# Antibody variants against a putative Se/S carrier protein-like domain

The target is a putative Se/S carrier protein-like domain-containing protein from Clostridiaceae.

Target sequence: MEEKYLAVFASYTHTSMLNRKLRDMKVESEIISTPSKISVGCSRSVKFNASDYNTVIQIINQNNLSCRGIFGKVTYKGYITYVFV

Starting Fv, with heavy (HC) and light (LC) chains each numbered sequentially: VH: DVQLQESGPSLVKPSQTLSLTCSVTGDDLENFFWSWIRKFPGNRLEYMGFVAPGGFTGYNPSLKSRISITRDTSKNQYYLDLNSVTTEDTATYYCANLSRDYWGQGTLVTVSA VL: DIVLTQSPATLSVTPGNSVSLSCRASQSIDTKLHWYQQKSHESPRLLIKYGMTLESGIPSRFSGSGSGTDFTLSINSVETEDFGMYFCQQKDIWSSTFGGGTKLEIK

This is the structural model for those sequences.
């Protein structure tokens, strides 16, 4: 079971840039619809493996991406939420 | 527009339970984690714990034997209970949603005989 | 248990000068470190997230650097509204801790 994080940005341009840079590096990533419980930032987010967190943060910082947050999915007794990492 | 507001007694006697309420307007308690943080005299901050959707909680280990965070989603309120207080629990207590950087204005609670 | 040590405890500065505030973690926390400002009679405000990412609406004179265990908040050309307390915070999904704070005061 591979733990996933979501990177949420202010704009689709930044969402797309992160996803492209990760794919160019052969790092698994996917653009998804931002879960409705995450009420900040763009309606599209980048899903990535938690083990790639440092790579993602380096890209965000090196490119001055307007990150609204990195979120992890938490499941508790069948209830799903998202936690700011 | 999201607002958080703390309420409860400003004076609590040692050995009693400190009980506070956070009232949330403009957002739903089923979204993200909702936390309690306190600021001691001398300006040190301490993260106390959180409640999340489904009633899931996490507590600072130093408080785990004394702390309880609960909620009432029908009132859109969540609560802090801190048992067996001492004068060292005198602090300004904040409710907050750290994921969105929303904070209440804080309430000073003094523990005094 | 992660301990964040901030230094100095108090930093006196004349407006217009630049300062650096230190936060050191007891073990590596990658870039899961955030900086808050708290002015007198106000609630804390997020300044920097993930070590160096500037929060929206925060002046560009604030910057963050570091990773692992050693982190720095820099304020270029301190303004009078910058005086107050500064806290670092380590945050992971299940845990959070604050540093002891640095008081920035007028010299």
């Amino acid at each position: 079971m591979e733990e996933k994080y979501l990177a949420v940005f202010a704009s689709y341009t930044h969402t797309s840039m992160l996803n492209r840079k990760l794919r160019d590096m052969k790092v698994e990533s996917e653009i998804i619809s931002t879960p409705s419980k995450i009420s900040v930032g763009c309606s599209r987010s980048v899903k990535f493996n938690a083990s790639d967190y440092n790579t993602v943060i380096q890209i965000i910082n090196q490119n001055n991406l307007s990150c609204r947050g990195i979120f992890g999915k938490v499941t508790y007794k069948g209830y799903i939420t998202y936690v700011f990492v | 527009d999201v607002q958080l507001q703390e309420s409860g007694p400003s004076l609590v006697k040692p050995s009693q339970t400190l009980s506070l309420t956070c009232s949330v307007t403009g957002d739903d308690l089923e979204n993200f984690f909702w936390s309690w943080i306190r600021k001691f005299p001398g300006n040190r901050l301490e993260y106390m714990g959180f409640v999340a959707p489904g009633g899931f909680t996490g507590y600072n280990p130093s408080l785990k034997s004394r702390i309880s965070i609960t909620r009432d989603t029908s009132k859109n309120q969540y609560y802090l209970d801190l048992n067996s207080v001492t004068t060292e629990d005198t602090a300004t207590y904040y409710c907050a949603n750290l994921s969105r950087d929303y904070w209440g204005q804080g309430t000073l609670v003094t523990v005094s005989a | 248990d992660i301990v964040l040590t901030q230094s100095p405890a108090t930093l006196s500065v004349t407006p217009g000068n630049s300062v650096s505030l230190s936060c050191r973690a007891s073990q590596s926390i990658d870039t899961k470190l955030h900086w808050y400002q708290q002015k007198s009679h106000e609630s804390p405000r997020l300044l920097i997230k993930y070590g160096m990412t500037l929060e929206s609406g925060i002046p560009s004179r604030f910057s963050g650097s570091g990773s692992g265990t050693d982190f720095t908040l820099s304020i270029n050309s301190v303004e009078t509204e910058d005086f107050g307390m500064y806290f670092c915070q380590q945050k992971d999904i299940w845990s959070s801790t604050f540093g002891g704070g640095t008081k920035l005061e007028i010299k």

All structures and effects here come from computed predictions and may not reflect real binding.

## HC loops and the LC contact patch

Is predicted binding lower or higher after HC P53E, HC S99G and LC T31L?

Result: Higher, making this the current lead. HC E53 trades contact with target T81 for Y79 and a salt bridge to K37. LC L31 adds nonpolar contact with target I57, while HC G99 gives up a hydrogen bond to target F84. No single swap can take the credit.

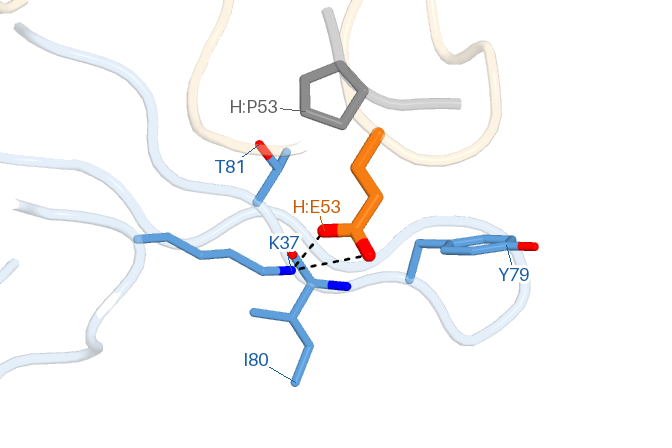
HC P53E beside target K37, Y79 and T81, with the old side chain gray, the new one orange and target residues blue. The close-ups each come from a single predicted structure, whose polar contacts are dashed; some don't hold up in repeat predictions, and the text doesn't count them.

True or false: adding HC F32D, HC A52I and LC K32L costs predicted binding.

Result: True, and the variant cannot be placed reliably. In the lead, HC F32 rests against target I38 and F71, HC A52 grazes T81, and LC K32 lies against Y53. Aspartate plausibly suits that first, hydrophobic patch poorly.

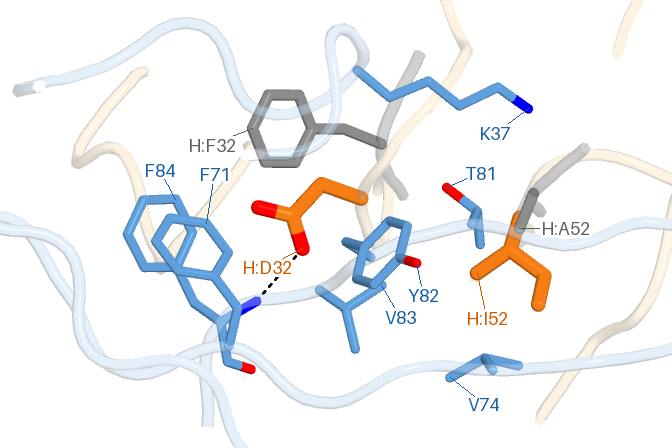
HC F32D and A52I near target F71, T81 and V83.

Is LC Y50L predicted to outperform the current lead?

Result: No, it underperforms badly, with no dependable pose. LC Y50 nestles among target Y53, I57, I70 and F84 and hydrogen-bonds to the I70 and V85 backbones. Leucine lacks both its ring and its hydroxyl.

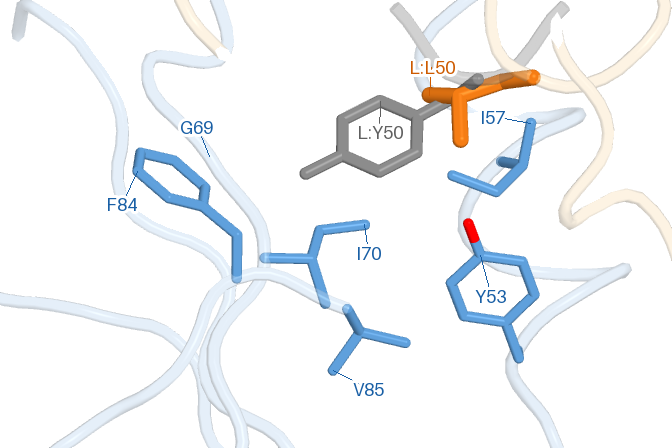
LC Y50L among target Y53, I57, I70 and F84.

What do HC F32D and LC K32L, as a pair, do to predicted affinity?

Result: They reduce it sharply, and the pose is uncertain. The earlier loss therefore does not require HC A52I. Disturbed contact with target I38, F71 or Y53 could be responsible.

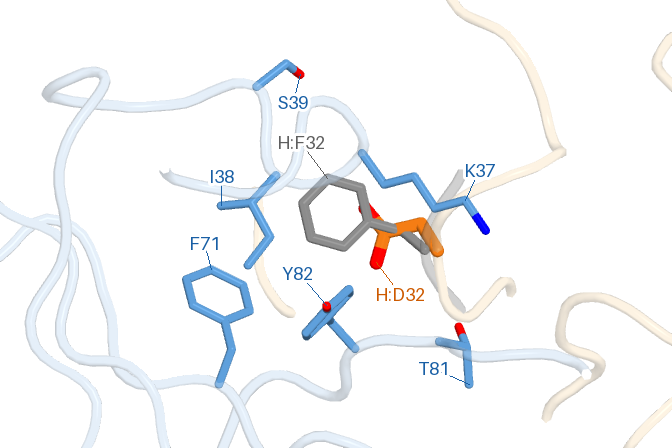
HC F32D, overlaid on the earlier pose, near target I38 and F71.

Classify the predicted effect of HC F33L with LC K32L: enhancing, neutral or detrimental?

Result: Detrimental, again without a reliable pose. In the lead, HC F33 touches target T81 and V83. Suspicion falls on the recurring LC K32L beside target Y53, although it is never tested alone.

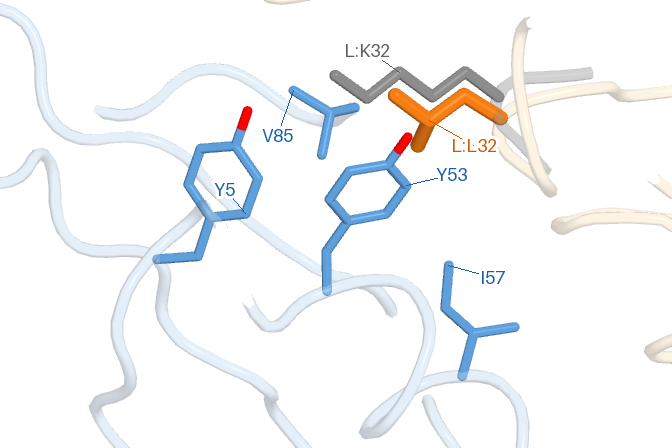
LC K32L near target Y53 and I57.

## The target's strands and neighbouring loops

Is modelled binding lower or higher after HC A52I and LC G51V?

Result: Much higher, and this becomes the current lead. HC I52 settles against target T81, which alanine hardly reaches. LC V51 makes no lasting contact but may shape its loop, since neighbouring Y50 gains a backbone hydrogen bond to target N61. Either swap could matter, and the gain comes despite HC F32 losing target I38.

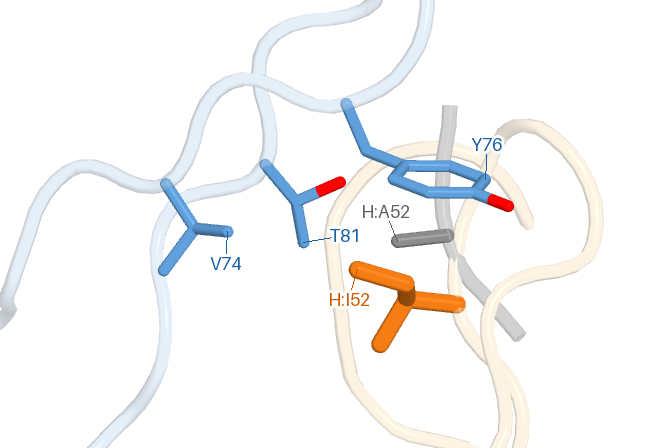
HC A52I near target V74, Y76 and T81.

True or false: HC E30T, HC G99N and LC D30K together cost predicted binding.

Result: False; it stays about the same, and the lead is unchanged. HC N99 adds hydrogen bonds to the target Y82 and F84 backbones, while LC K30 loses aspartate's bond to target N54. HC T30 remains peripheral. Gains and losses may cancel.

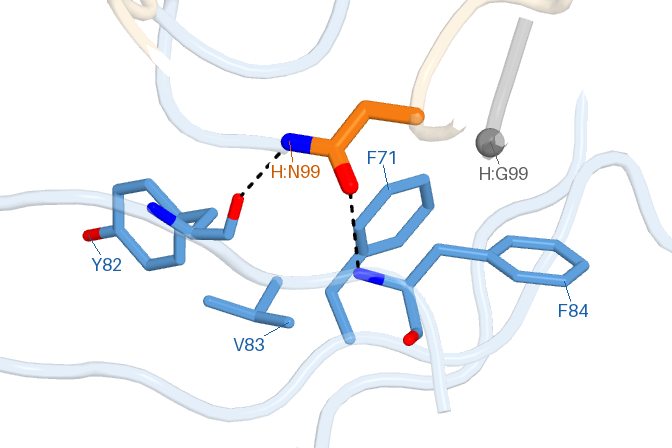
HC G99N beside target F71, Y82, V83 and F84.

Is the variant with HC D27E, F33I and I52V expected to outperform the current lead?

Result: No, it falls far behind and has no trustworthy pose. HC D27 has no steady contact to lose, so reshaping the side chains against target V83 (HC 33) and T81 (HC 52) seems the likelier cause.

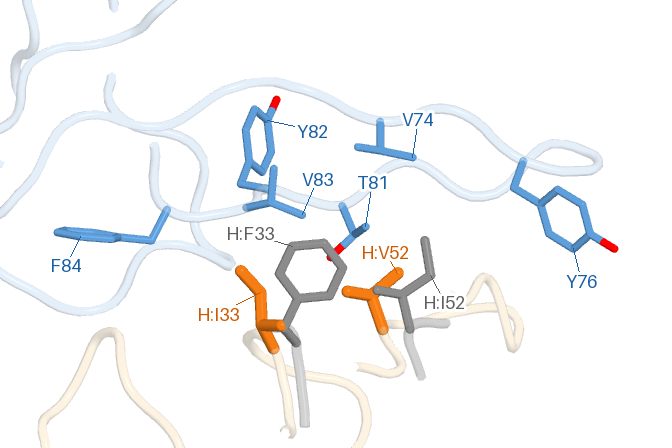
HC F33I and I52V near target T81 and V83.

What do HC E30L, N31S and F33H do to predicted affinity?

Result: They reduce it greatly. HC L30 reaches target I38, but HC S31 loses asparagine's hydrogen bond to the target K37 backbone. HC H33 still meets target V83, though its polar ring may suit valine less well.

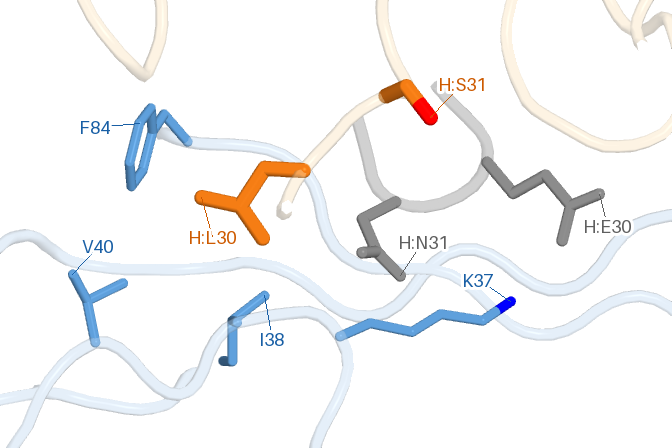
HC E30L and N31S near target K37 and I38, with the old binder overlaid on the new pose.

## The target's helix and C-terminal end

Is LC Y50M enhancing, neutral or detrimental to predicted affinity?

Result: Strongly detrimental. Methionine keeps only the contact with target I57, losing Y53, F84 and the hydrogen bonds. Taken with LC Y50L, this suggests that hydrophobicity alone cannot replace tyrosine.

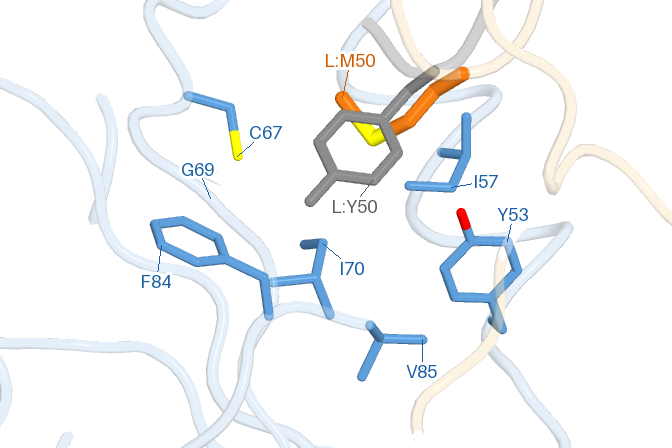
LC Y50M among target Y53, I57, I70 and F84.

Is predicted binding lower or higher after HC F33Y and G99L?

Result: Much lower. HC Y33 adds contact with target F84, and HC L99 reaches F71. However, hydrogen bonds disappear between HC R100 and target S39, LC D30 and target N54, and LC K91 and target F84. The added bulk may nudge the chains out of alignment.

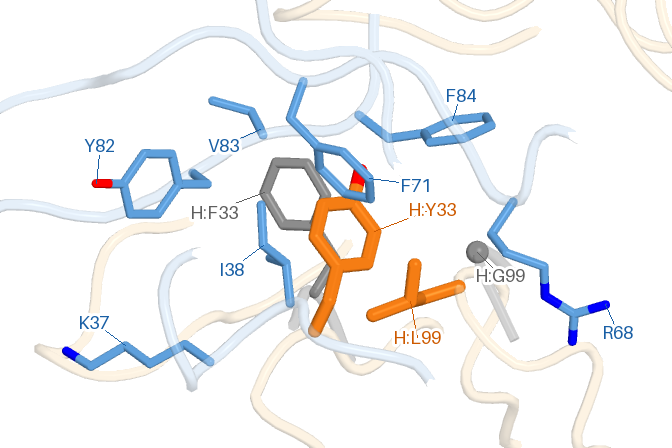
HC F33Y and G99L near target F71, V83 and F84, with the old binder overlaid on the new pose.

True or false: HC N31W with LC D30N costs predicted binding.

Result: True. LC N30 preserves the hydrogen bond to target N54, whereas HC W31 loses hold of target K37. That points toward the tryptophan, though the lost LC charge could also contribute.

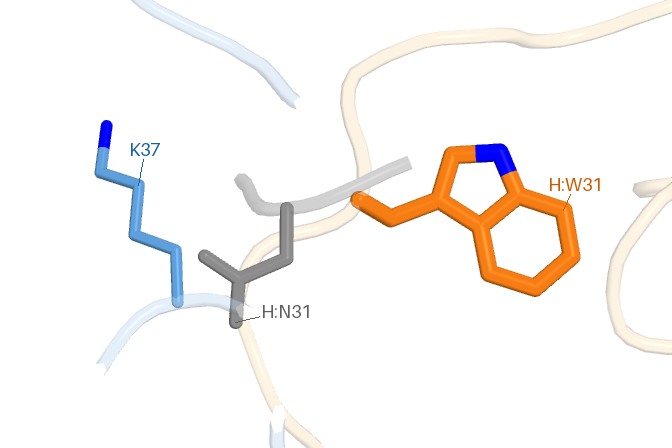
HC N31W near target K37.

Is the variant with HC F33Y, LC Y50I and LC K91Y predicted to outperform the current lead?

Result: No, it does far worse, and its placement is unreliable. It removes both the LC Y50 ring and the lysine that bonds to the target F84 backbone, while enlarging the residue beside target V83. Any of these could hurt.

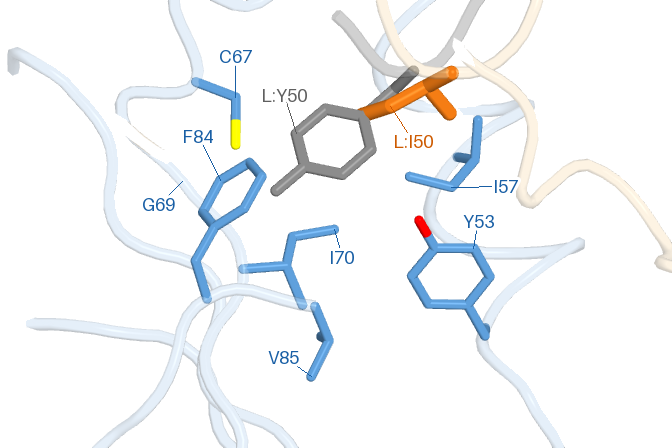
LC Y50I among target Y53, I57, I70 and F84.

## Contacts across both chains

What does HC F33L alone do to predicted affinity?

Result: It raises it, giving a new current lead. Leucine keeps the contact with target V83, and neighbouring HC F32 regains target I38. A smaller nonpolar side chain may let the loop settle, though isoleucine's company of swaps fares badly, so shape may matter too. The gain strengthens the earlier suspicion of LC K32L.

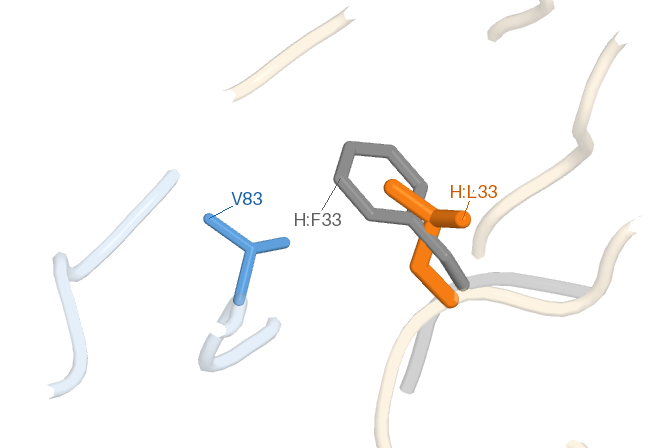
HC F33L beside target V83.

Classify the predicted effect of HC N31V, LC L31I and LC Y50F: enhancing, neutral or detrimental?

Result: Strongly detrimental, and the binder shifts. LC F50 lacks the hydroxyl and loses the bonds to target I70 and V85. LC 31 moves from target I57 to S51, and HC V31 makes no steady contact. The hydroxyl may anchor the pose, but the other swaps cloud this inference.

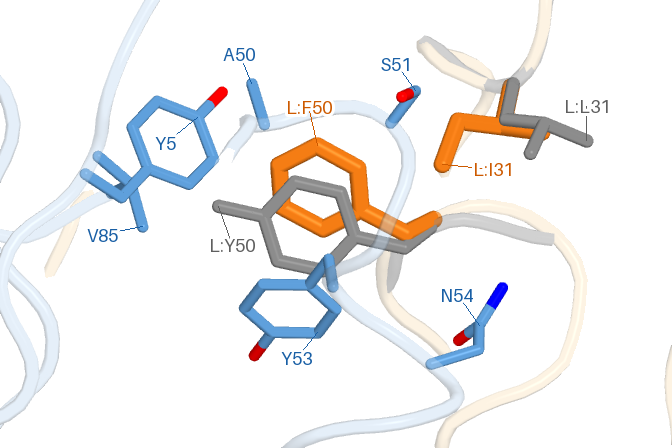
LC Y50F and L31I near target S51, Y53, N54 and V85, with the old binder overlaid on the new pose.

Is modelled binding lower or higher after HC I52L and R100L?

Result: Much lower. HC L52 spreads from target T81 to V74 and V83, but HC L100 loses arginine's hydrogen bond to target S39 and its contact with V40. Extra nonpolar contact apparently does not make up for that loss.

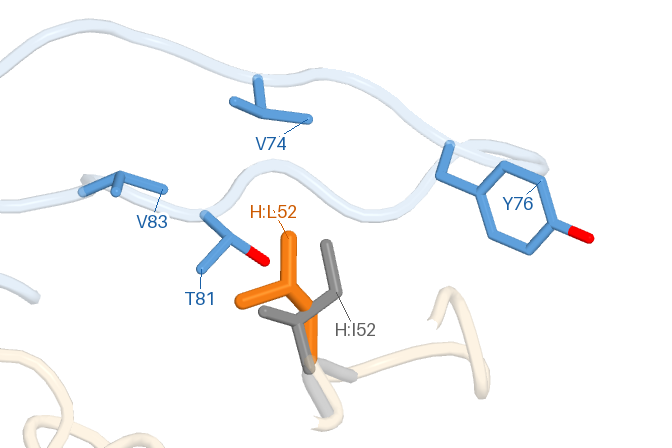
HC I52L near target V74, T81 and V83.

## What this target wants

The best design carries HC F33L, A52I, P53E and S99G with LC T31L and G51V. It has a confidently modelled interface and is predicted to bind far better than the start.

Final sequences: VH: DVQLQESGPSLVKPSQTLSLTCSVTGDDLENFLWSWIRKFPGNRLEYMGFVIEGGFTGYNPSLKSRISITRDTSKNQYYLDLNSVTTEDTATYYCANLGRDYWGQGTLVTVSA VL: DIVLTQSPATLSVTPGNSVSLSCRASQSIDLKLHWYQQKSHESPRLLIKYVMTLESGIPSRFSGSGSGTDFTLSINSVETEDFGMYFCQQKDIWSSTFGGGTKLEIK

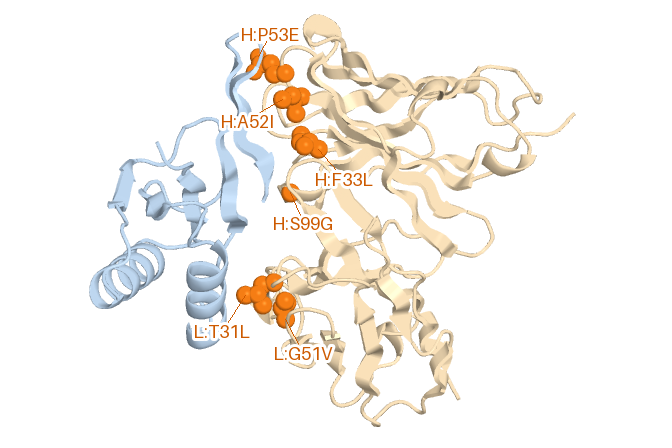
The final complex, with the target pale blue, the binder pale orange and changed side chains as orange spheres.

The predictions most clearly favor tyrosine at LC 50, with its ring among target Y53, I57, I70 and F84 and hydrogen bonds to the nearby backbone. They also favor leucine at HC 33 against target V83.

Evidence from combined swaps supports nonpolar side chains at HC 32 (phenylalanine, against target I38 and F71), HC 52 (isoleucine, against T81) and LC 31 (leucine, against I57). Around these, the preferred design pairs HC E53 with target K37, HC R100 with S39, LC K32 with Y53 and LC K91 with the F84 backbone.

The predictions argue against replacing LC Y50 and, less firmly, against charge at HC 32, polar rings at HC 33, or leucine at LC 32 and HC 100. New contacts are not expected to help reliably when they come at the cost of existing hydrogen bonds.